# Antibody Fv variants against human ARHGEF33

Target, human Rho guanine nucleotide exchange factor 33 (ARHGEF33): KRQTVALELLESERKYVINISLILKIKATFQGSDGKRNSKERSLFPGSLRYLVQQHLDLLHALQERVLKWPRQGVLGDLFLKLTNDENNFLDYYVAYLRDLPECISLVHVVVLKEGDEEIKSDIYTLFFHIVQRIPEYLIHLQNVLKFTEQEHPDYYLLLVCVQRLRVFISHYTLL

Starting Fv, with VH and VL each numbered sequentially: VH: QVQLVESGGGVVQPGRSLRLSCTASGFTFSYYLMHWVRQAPAKGLEWVADISYDGRVKYYADSVKGRFTFSRDNSQDTLYLQLNSLRPEDTAVYYCARDSFHETGDDAFDIWGQGTMVTVSS VL: AIRMTQSPSSFSASTGDRVTITCRASEGIKNYVAWYQQKSGKAPKFLIYAASTLQSGVPSRFSGSGSGTDFTLTINSLQSEDFATYYCQQYNTDPYTFGQGTRVEIT

In silico complex, binder last:
């Protein structure tokens, strides 16, 4: 039961990472048409995007190693504690992403309409939204793992801390 | 064990068409963006096209845009490159290549096939 | 399209030599550079990504450096199996582009 929910988290992360890799590919395409701007002009894409994508990929690799070789008392909380640790800037980069996103979406719409590629525009919009949703989705996944984790399990208090950190972050999310 | 194998090359006259295939094995094909890269005889490498993991997003080099069509069939672990209106300058060895993003976070080419030769001459 | 210019186009070296190949981009590409080795009649072999990160299984005598527009591939103590053509490639901007190649020949 814990293993089943852990596998669901792994597959969700895999699908998420594969989908967001398209944003970087699309970014490279737009840089070919828009690549001569100075540092004062906003990029078509949030500045923290590459960092966030790499962090999600690193999490995916860690989950694959942990979940596919699931030990008798498998632990996930340490991975998310590492990700959300105050010394890790992951959540701060998420805040930067959220702050930058409205302007980036507006600029992307203008460029894509001028270039005439409606399919690429649709994918960018959807993919940007997936990144917005991912932290709340992690909270839901970790709450499900916690639901099937006994208080005596080594993962119990690790997950509890992770859930609280994500709840606090999401409250800031809605204030922004 | 990780392998890409191209096929479908041959000798054709200008204006004719060919369809190239690339079959993948030893990895989960649907996780990867894929590329075609070509190399004219005694020349360097030229990127030709890429395709997203699900086939929805495609990009082509200007030299082939409108003439070549890239597709994939994830149920058969196979890439296709339809080469239409072929010109002598399309003469090259055509490689399929796996994008390394899923492994590295960078869009380099970590696995290459051995190539298939396309010769366009009258 | 971003032009990648390699130098030299070819040169001769002996086993044990330190070999340096340079690659210059026509505009800033951060560290989004890969290096490949290609032996005659074979597909390219992936060596380095992110300008300086060695792919798994690549001998430590290979190293890469650079950022922005100027990049270098270095082979410390050239071995007999290192005689080949080397290509740089940028993946910052579509279309991804390659340098014209540098052929390393035995003296």
């Amino acid at each position: 039961k814990r293993q089943t929910v852990a596998l669901e988290l792994l597959e969700s992360e895999r699908k998420y990472v594969i989908n967001i890799s398209l944003i970087l590919k699309i970014k490279a395409t737009f840089q070919g048409s828009d690549g001569k701007r100075n540092s004062k002009e906003r990029s078509l894409f949030p500045g923290s995007l590459r960092y966030l994508v790499q962090q999600h990929l690193d999490l995916l690799h860690a989950l694959q190693e942990r979940v596919l070789k699931w030990p008798r008392q498998g632990v996930l909380g340490d991975l998310f504690l590492k990700l959300t640790n105050d010394e890790n800037n992951f959540l701060d980069y998420y805040v930067a992403y959220l702050r930058d996103l409205p302007e980036c979406i507006s600029l992307v719409h203008v460029v894509v309409l001028k270039e005439g590629d409606e399919e690429i525009k649709s994918d960018i919009y959807t993919l940007f939204f997936h990144i917005v949703q991912r932290i709340p989705e992690y909270l839901i996944h970790l709450q499900n793992v916690l639901k099937f984790t006994e208080q005596e399990h080594p993962d119990y208090y690790l997950l509890l801390v992770c859930v609280q950190r994500l709840r606090v972050f999401i409250s800031h999310y809605t204030l922004l | 064990q990780v392998q890409l194998v191209e096929s479908g090359g041959g000798v054709v006259q200008p204006g004719r068409s060919l369809r190239l295939s690339c079959t993948a094995s030893g990895f989960t094909f649907s996780y990867y963006l894929m590329h075609w890269v070509r190399q004219a005889p005694a020349k360097g490498l030229e990127w030709v096209a890429d395709i997203s993991y699900d086939g929805r997003v495609k990009y082509y080099a200007d030299s082939v845009k409108g003439r070549f069509t890239f597709s994939r069939d994830n149920s058969q672990d196979t890439l296709y490159l339809q080469l239409n209106s072929l010109r002598p300058e399309d003469t090259a060895v055509y490689y399929c290549a796996r994008d390394s993003f899923h492994e590295t976070g960078d869009d380099a080419f970590d696995i290459w096939g051995q190539g298939t030769m396309v010769t366009v001459s009258s | 399209a971003i032009r990648m210019t390699q130098s030299p186009s070819s040169f001769s070296a002996s086993t044990g030599d330190r070999v340096t190949i340079t690659c210059r981009a026509s505009e800033g590409i951060k560290n989004y550079v890969a290096w490949y080795q290609q032996k005659s009649g074979k597909a390219p072999k992936f060596l380095i990504y992110a300008a300086s990160t060695l792919q798994s299984g690549v001998p430590s005598r290979f190293s890469g450096s650079g950022s922005g527009t100027d990049f270098t591939l270095t082979i410390n103590s050239l071995q007999s199996e290192d005689f080949a053509t080397y290509y740089c490639q940028q993946y910052n901007t579509d279309p991804y582009t390659f340098g014209q190649g540098t052929r390393v020949e035995i003296t």

All structures and effects on binding here are computed, not measured.

## Trial 1: VH Y31E/Y59L

VH Tyr31 hydrogen-bonds to target Arg14 and lies against Arg14 and Ile18, while VH Tyr59 rests on target Thr29. With both replaced, the Fv is far less likely to bind, by the model. No reliable pose emerges, so lost aromatic packing is only a plausible cause, and neither swap can be singled out. The start remains the working design.

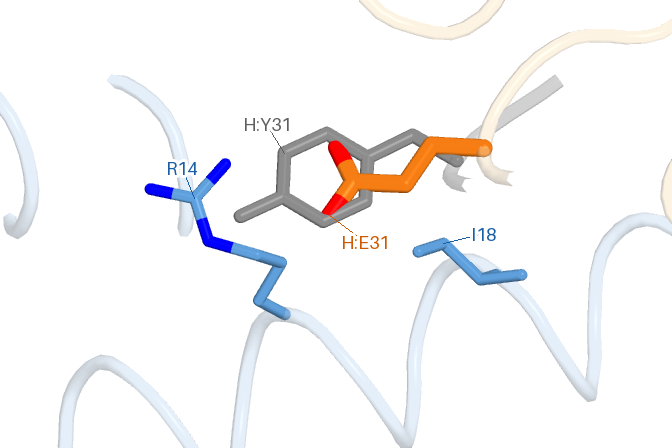
VH Y31E is shown with the old side chain gray, the new one orange, and target Arg14 and Ile18 blue. Throughout, dashed lines are the polar contacts of just the one model drawn; some don't hold up in repeat predictions, and the text doesn't count them.

## Trial 2: VL K30S/T93S

VL Lys30 sits near the like charge of target Lys27, and VL Thr93 touches target Gln31. The model finds the double serine more likely to bind, and it becomes the working design.

VL Ser30 makes no steady contact, while Ser93 still touches target Gln31. VL Asn92 gains a backbone hydrogen bond to that glutamine, and VH His102 meets target Ile18. Relief of charge repulsion is a likely reason, though the swaps are not tested separately.

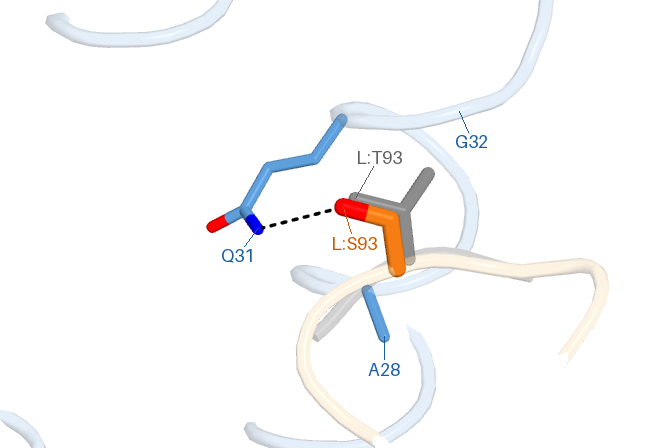
VL T93S is shown beside target Ala28, Gln31 and Gly32.

## Trial 3: VL N92Y/D94F

In CDR-L3, Asn92 has its backbone bond to target Gln31. VL Asp94 forms a salt bridge with target Lys25 and hydrogen-bonds to target Thr29 and the Ala28 backbone. Predicted binding is about unchanged, and neither swap is kept.

Both backbone bonds survive. VL Tyr92 leans on target Gln31, and VL Phe94 covers target Lys25, Ala28 and Thr29. The added packing may just offset the lost polar bonds and reduced contact with target Ile18.

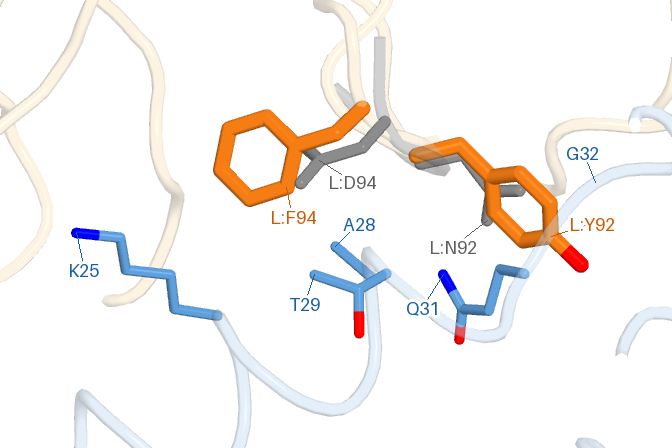
VL N92Y/D94F is shown with target Lys25, Ala28, Thr29 and Gln31.

## Trial 4: VH L33N / VL S93N

VH Leu33 only grazes target Lys25, and VL Ser93 touches target Gln31. By the model, the variant is about as likely to bind as the working design, which stays.

VH Asn33 hydrogen-bonds to target Ser21, and VL Asn93 to target Lys36 and the backbone of Ala28 and Phe30. However, the pose shifts, and VH Tyr31 loses its bond to target Arg14 and its contact with Ile18. Gains and losses appear to cancel.

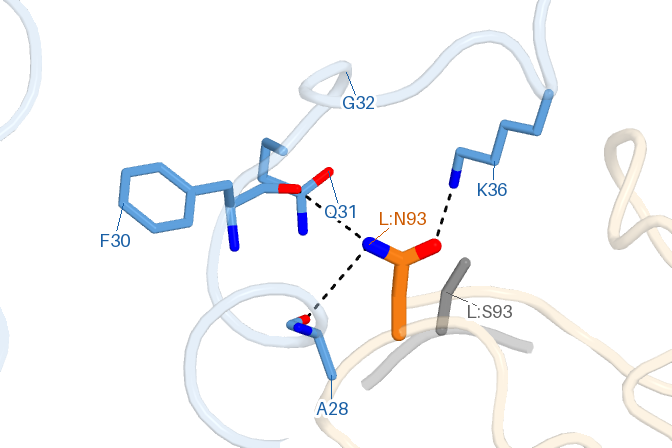
VL S93N is shown among target Ala28, Phe30, Gln31 and Lys36.

## Trial 5: VL N92Y/D94Y

VL Asn92 again starts with its backbone bond to target Gln31, and VL Asp94 with its links to target Lys25, Ala28 and Thr29. This pair is more likely to bind, by the model, and is carried forward.

The rings pack as in trial 3, but VL Tyr94 also hydrogen-bonds to target Lys25. That lysine gains a salt bridge with VH Asp99 and contact with VH Asp107. Only a hydroxyl separates the two trials, suggesting that a ring with a polar tip suits the lysine's surroundings better than a bare ring.

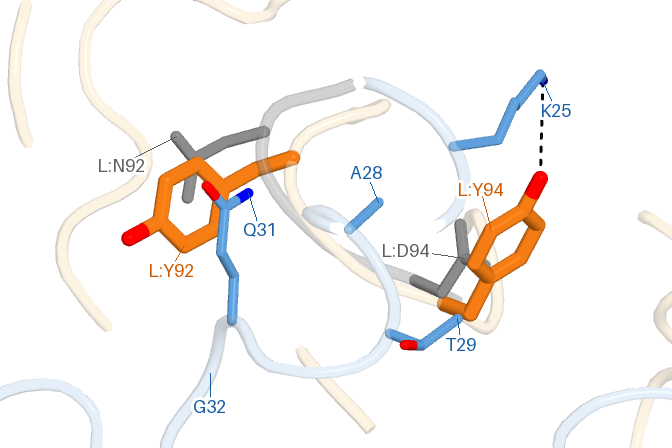
VL N92Y/D94Y is shown with target Lys25, Ala28, Thr29 and Gln31.

## Trial 6: VH K58D

Lys58, in CDR-H2, has no steady contact with the target. Reversing its charge makes binding far less likely in the model, and the swap is dropped. No dependable pose is found, and the contacts do not explain the loss.

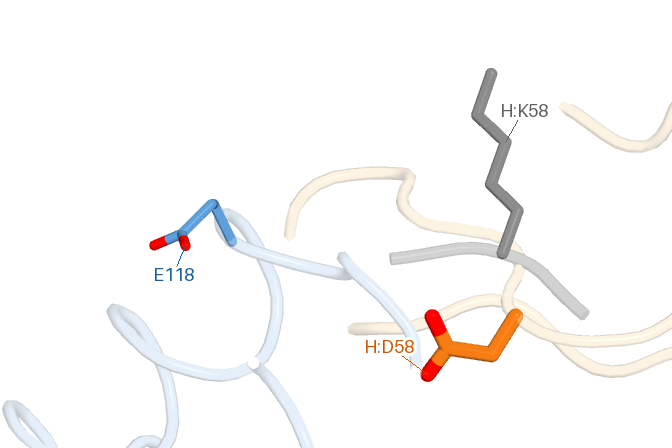
VH K58D is shown with target Glu118.

## Trial 7: VH H102Y

In the working design, His102 of CDR-H3 makes a backbone hydrogen bond to target His61. With tyrosine here, the model rates binding more likely, so the swap is kept.

VH Tyr102 retains that bond, packs against target Ile18 and Leu60, and hydrogen-bonds to target Arg14 and Gln64. The larger side chain probably fills a hydrophobic patch on the helices while reaching its polar rim.

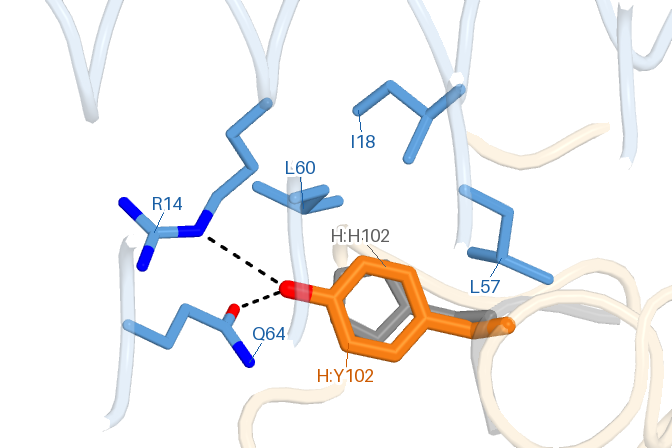
VH H102Y is shown among target Arg14, Ile18, Leu60 and Gln64.

## Trial 8: VH L33M / VL N31D

VH Leu33 now rests on target Lys25, and VL Asn31 hydrogen-bonds to target Arg50. The variant is less likely to bind, by the model, and is set aside.

VH Met33 touches target Ser21 and Lys25, and VL Asp31 forms a salt bridge with target Arg50. But the pose moves, breaking the bonds from VH Asp99 to target Lys25 and from VH Tyr31 to target Arg14. Those losses may outweigh the local gains.

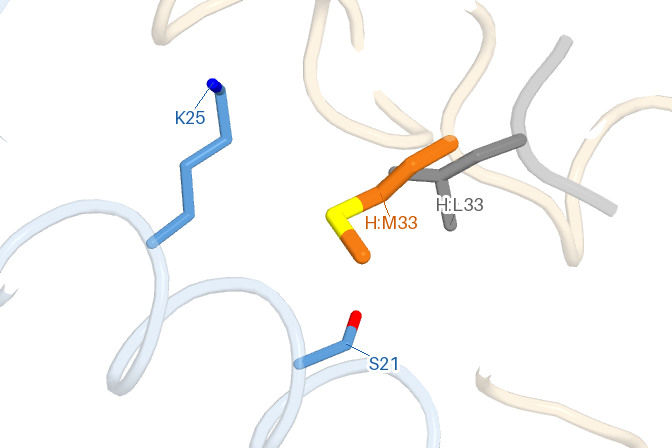
VH L33M is shown beside target Ser21 and Lys25.

## Trial 9: VH L33Y/G105N

VH Leu33 contacts target Lys25, while Gly105 in CDR-H3 just brushes target Gln54 and Leu57. Modelled binding becomes less likely, so the working design stands.

VH Tyr33 lies against target Leu22 and Lys25, and VH Asn105 engages target Arg50, Gln54 and Leu57. Meanwhile VL Asn31 loses its bond to target Arg50, and VL Tyr94 its backbone bond to target Ala28. The added bulk or the loss of glycine's flexibility may unsettle the VL contacts.

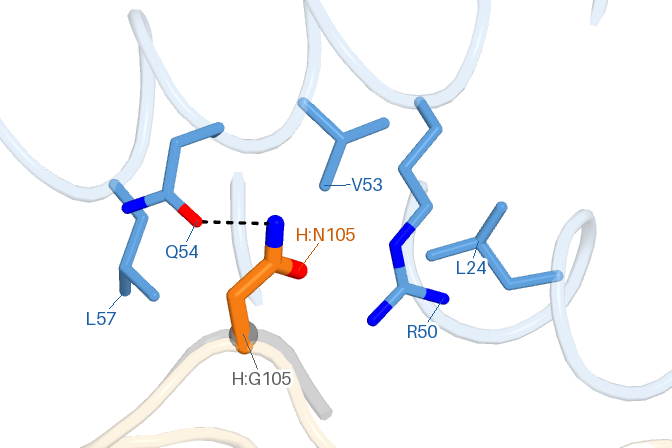
VH G105N is shown with target Arg50, Gln54 and Leu57.

## Trial 10: VH L33D / VL Y94D

Both old residues touch target Lys25, and VL Tyr94 also hydrogen-bonds to it and covers target Ala28 and Thr29. The model judges the double aspartate less likely to bind, and it is not kept.

VH Asp33 forms a salt bridge with target Lys25, but the pose shifts and VH Asp99 loses its own. VL Asp94 bonds to target Ala28 and Thr29 without the ring's packing. The extra acids seem merely to exchange one salt bridge for another while giving up contact surface.

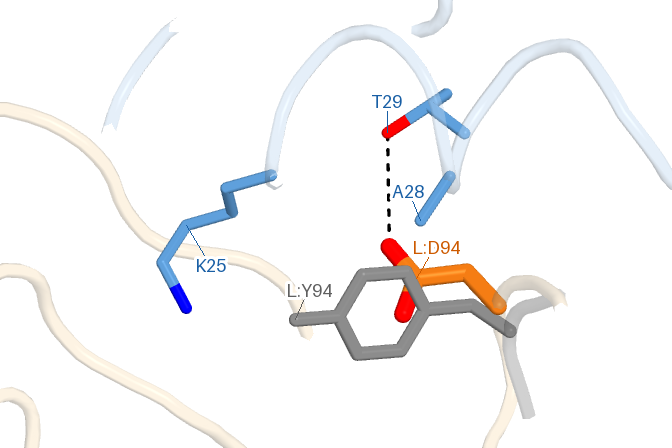
VL Y94D is shown beside target Lys25, Ala28 and Thr29.

## Trial 11: VH L33W/V57Y

VH Leu33 sits against target Lys25, and Val57 in CDR-H2 has no steady partner. Together the swaps make binding more likely, by the model, and both enter the working design.

VH Trp33 hydrogen-bonds to target Ser21 and covers Leu22 and Lys25. VH Tyr57 also meets target Leu22 and bonds to Asp123. Enclosing the leucine with polar-anchored rings may repay the losses: VH Tyr53 leaves target Asn19 and Leu22, and VL Tyr94 no longer hydrogen-bonds to target Lys25. Neither swap can be credited alone.

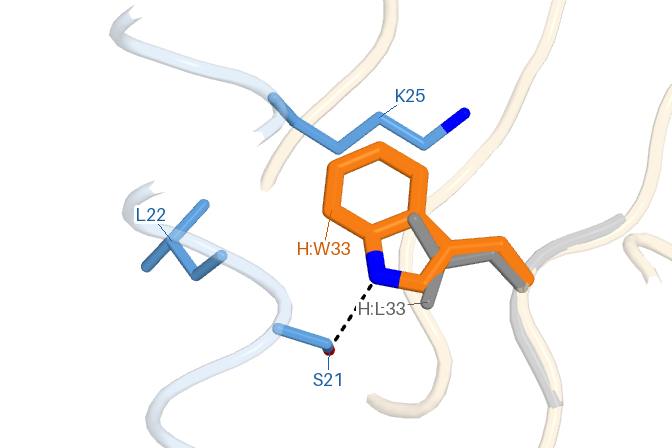
VH L33W is shown with target Ser21, Leu22 and Lys25.

## Trial 12: VL N31E

Asn31 in CDR-L1 hydrogen-bonds to target Arg50. Glutamate leaves the predicted likelihood of binding about the same and is not adopted. VL Glu31 finds no lasting contact despite its complementary charge, suggesting that the original bond contributes little.

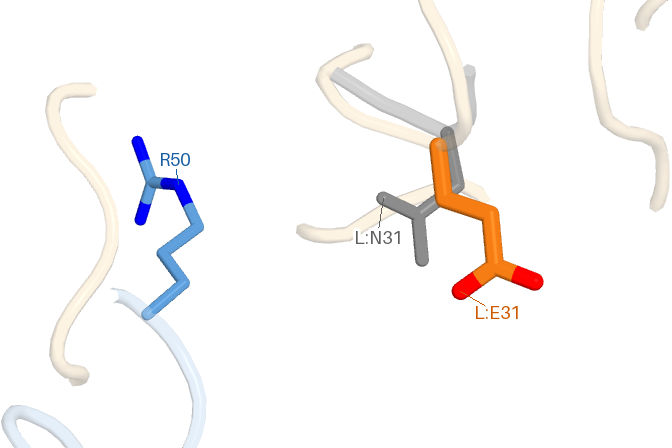
VL N31E is shown with target Arg50.

## Trial 13: VH D50W/Y102S

VH Asp50 forms a salt bridge with target Lys25, and the VH Tyr102 side chain spans target Arg14, Ile18, Leu60 and Gln64. By the model, this variant is less likely to bind, and both swaps are dropped.

VH Trp50 touches the lysine without pairing its charge, and VH Ser102 keeps only the backbone bond to target His61. VH Asp106 also loses its salt bridge with target Arg50. Lost charge pairing and lost packing could both contribute.

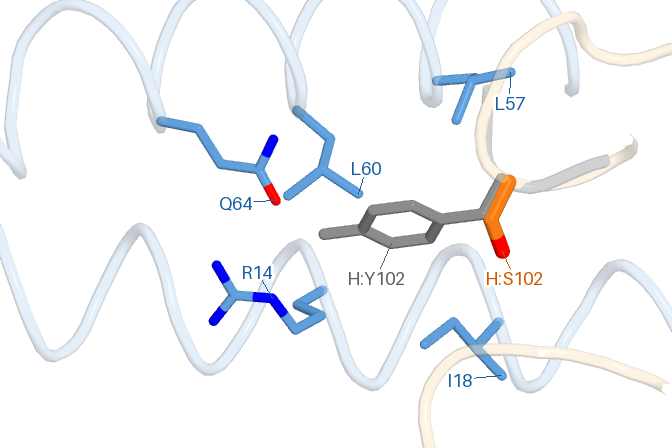
VH Y102S is shown among target Arg14, Ile18, Leu60 and Gln64.

## Trial 14: VH Y59M/Y102L

VH Tyr59 rests on target Thr29, and VH Tyr102 covers target Ile18 and Leu60 while bonding to Arg14 and Gln64. The model sees little difference in the chance of binding, and the working design is retained.

VH Met59 still touches target Thr29. VH Leu102 keeps target Ile18 and the backbone bond to His61, while VH Arg56 and Tyr57 gain contacts elsewhere. Hydrophobic bulk at VH 102 may matter more than the hydroxyl, although those gains could mask a cost.

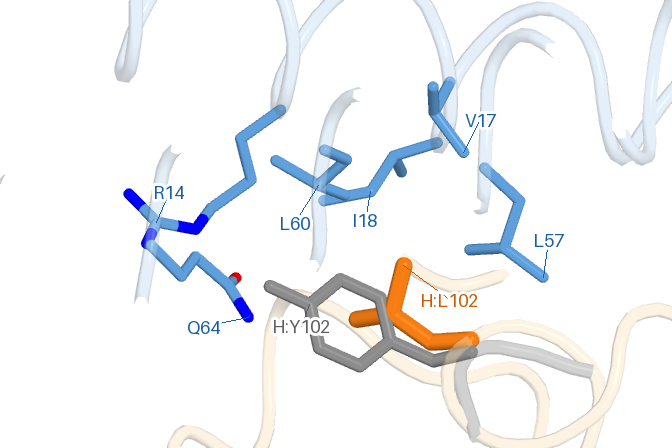
VH Y102L is shown among target Arg14, Ile18, Leu60 and Gln64.

## The final design

The best design comes from trial 11 and carries VH L33W/V57Y/H102Y and VL K30S/N92Y/T93S/D94Y. By the model, it is far more likely to bind than the start, and its interface is predicted with confidence.

Final Fv: VH: QVQLVESGGGVVQPGRSLRLSCTASGFTFSYYWMHWVRQAPAKGLEWVADISYDGRYKYYADSVKGRFTFSRDNSQDTLYLQLNSLRPEDTAVYYCARDSFYETGDDAFDIWGQGTMVTVSS VL: AIRMTQSPSSFSASTGDRVTITCRASEGISNYVAWYQQKSGKAPKFLIYAASTLQSGVPSRFSGSGSGTDFTLTINSLQSEDFATYYCQQYYSYPYTFGQGTRVEIT

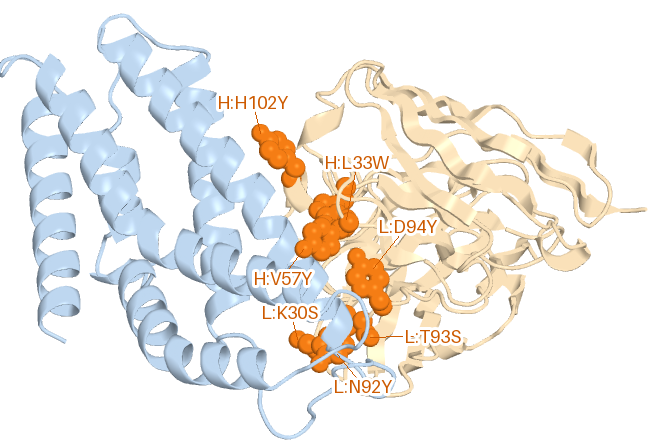
The final complex is shown with the target pale blue, the binder pale orange, and side chains that differ from the start as orange spheres.

## What this target wants

The predictions favor surrounding target Lys25 with both acids and rings: VH Asp50 and Asp99 pair its charge, while VH Trp33 and VL Tyr94 pack against it. On the helices, they favor a large side chain at VH 102 over target Ile18, with tyrosine best supported, and VH Trp33 together with Tyr57 around target Leu22. VH Tyr31 and Phe101 supply further aromatic packing, and VH Asp106 pairs with target Arg50. VL Tyr92 and Ser93 hold the target loop at Gln31.

The predictions argue against an acid at VH 58, the VH Y31E/Y59L pair, and probably a positive charge at VL 30 near target Lys27. Variants that trade the ring at VL 94 or VH 102 for a small polar residue also fare worse, though each carries a second swap. A new salt bridge brings no predicted benefit in the trials where the pose shifts and existing bonds break.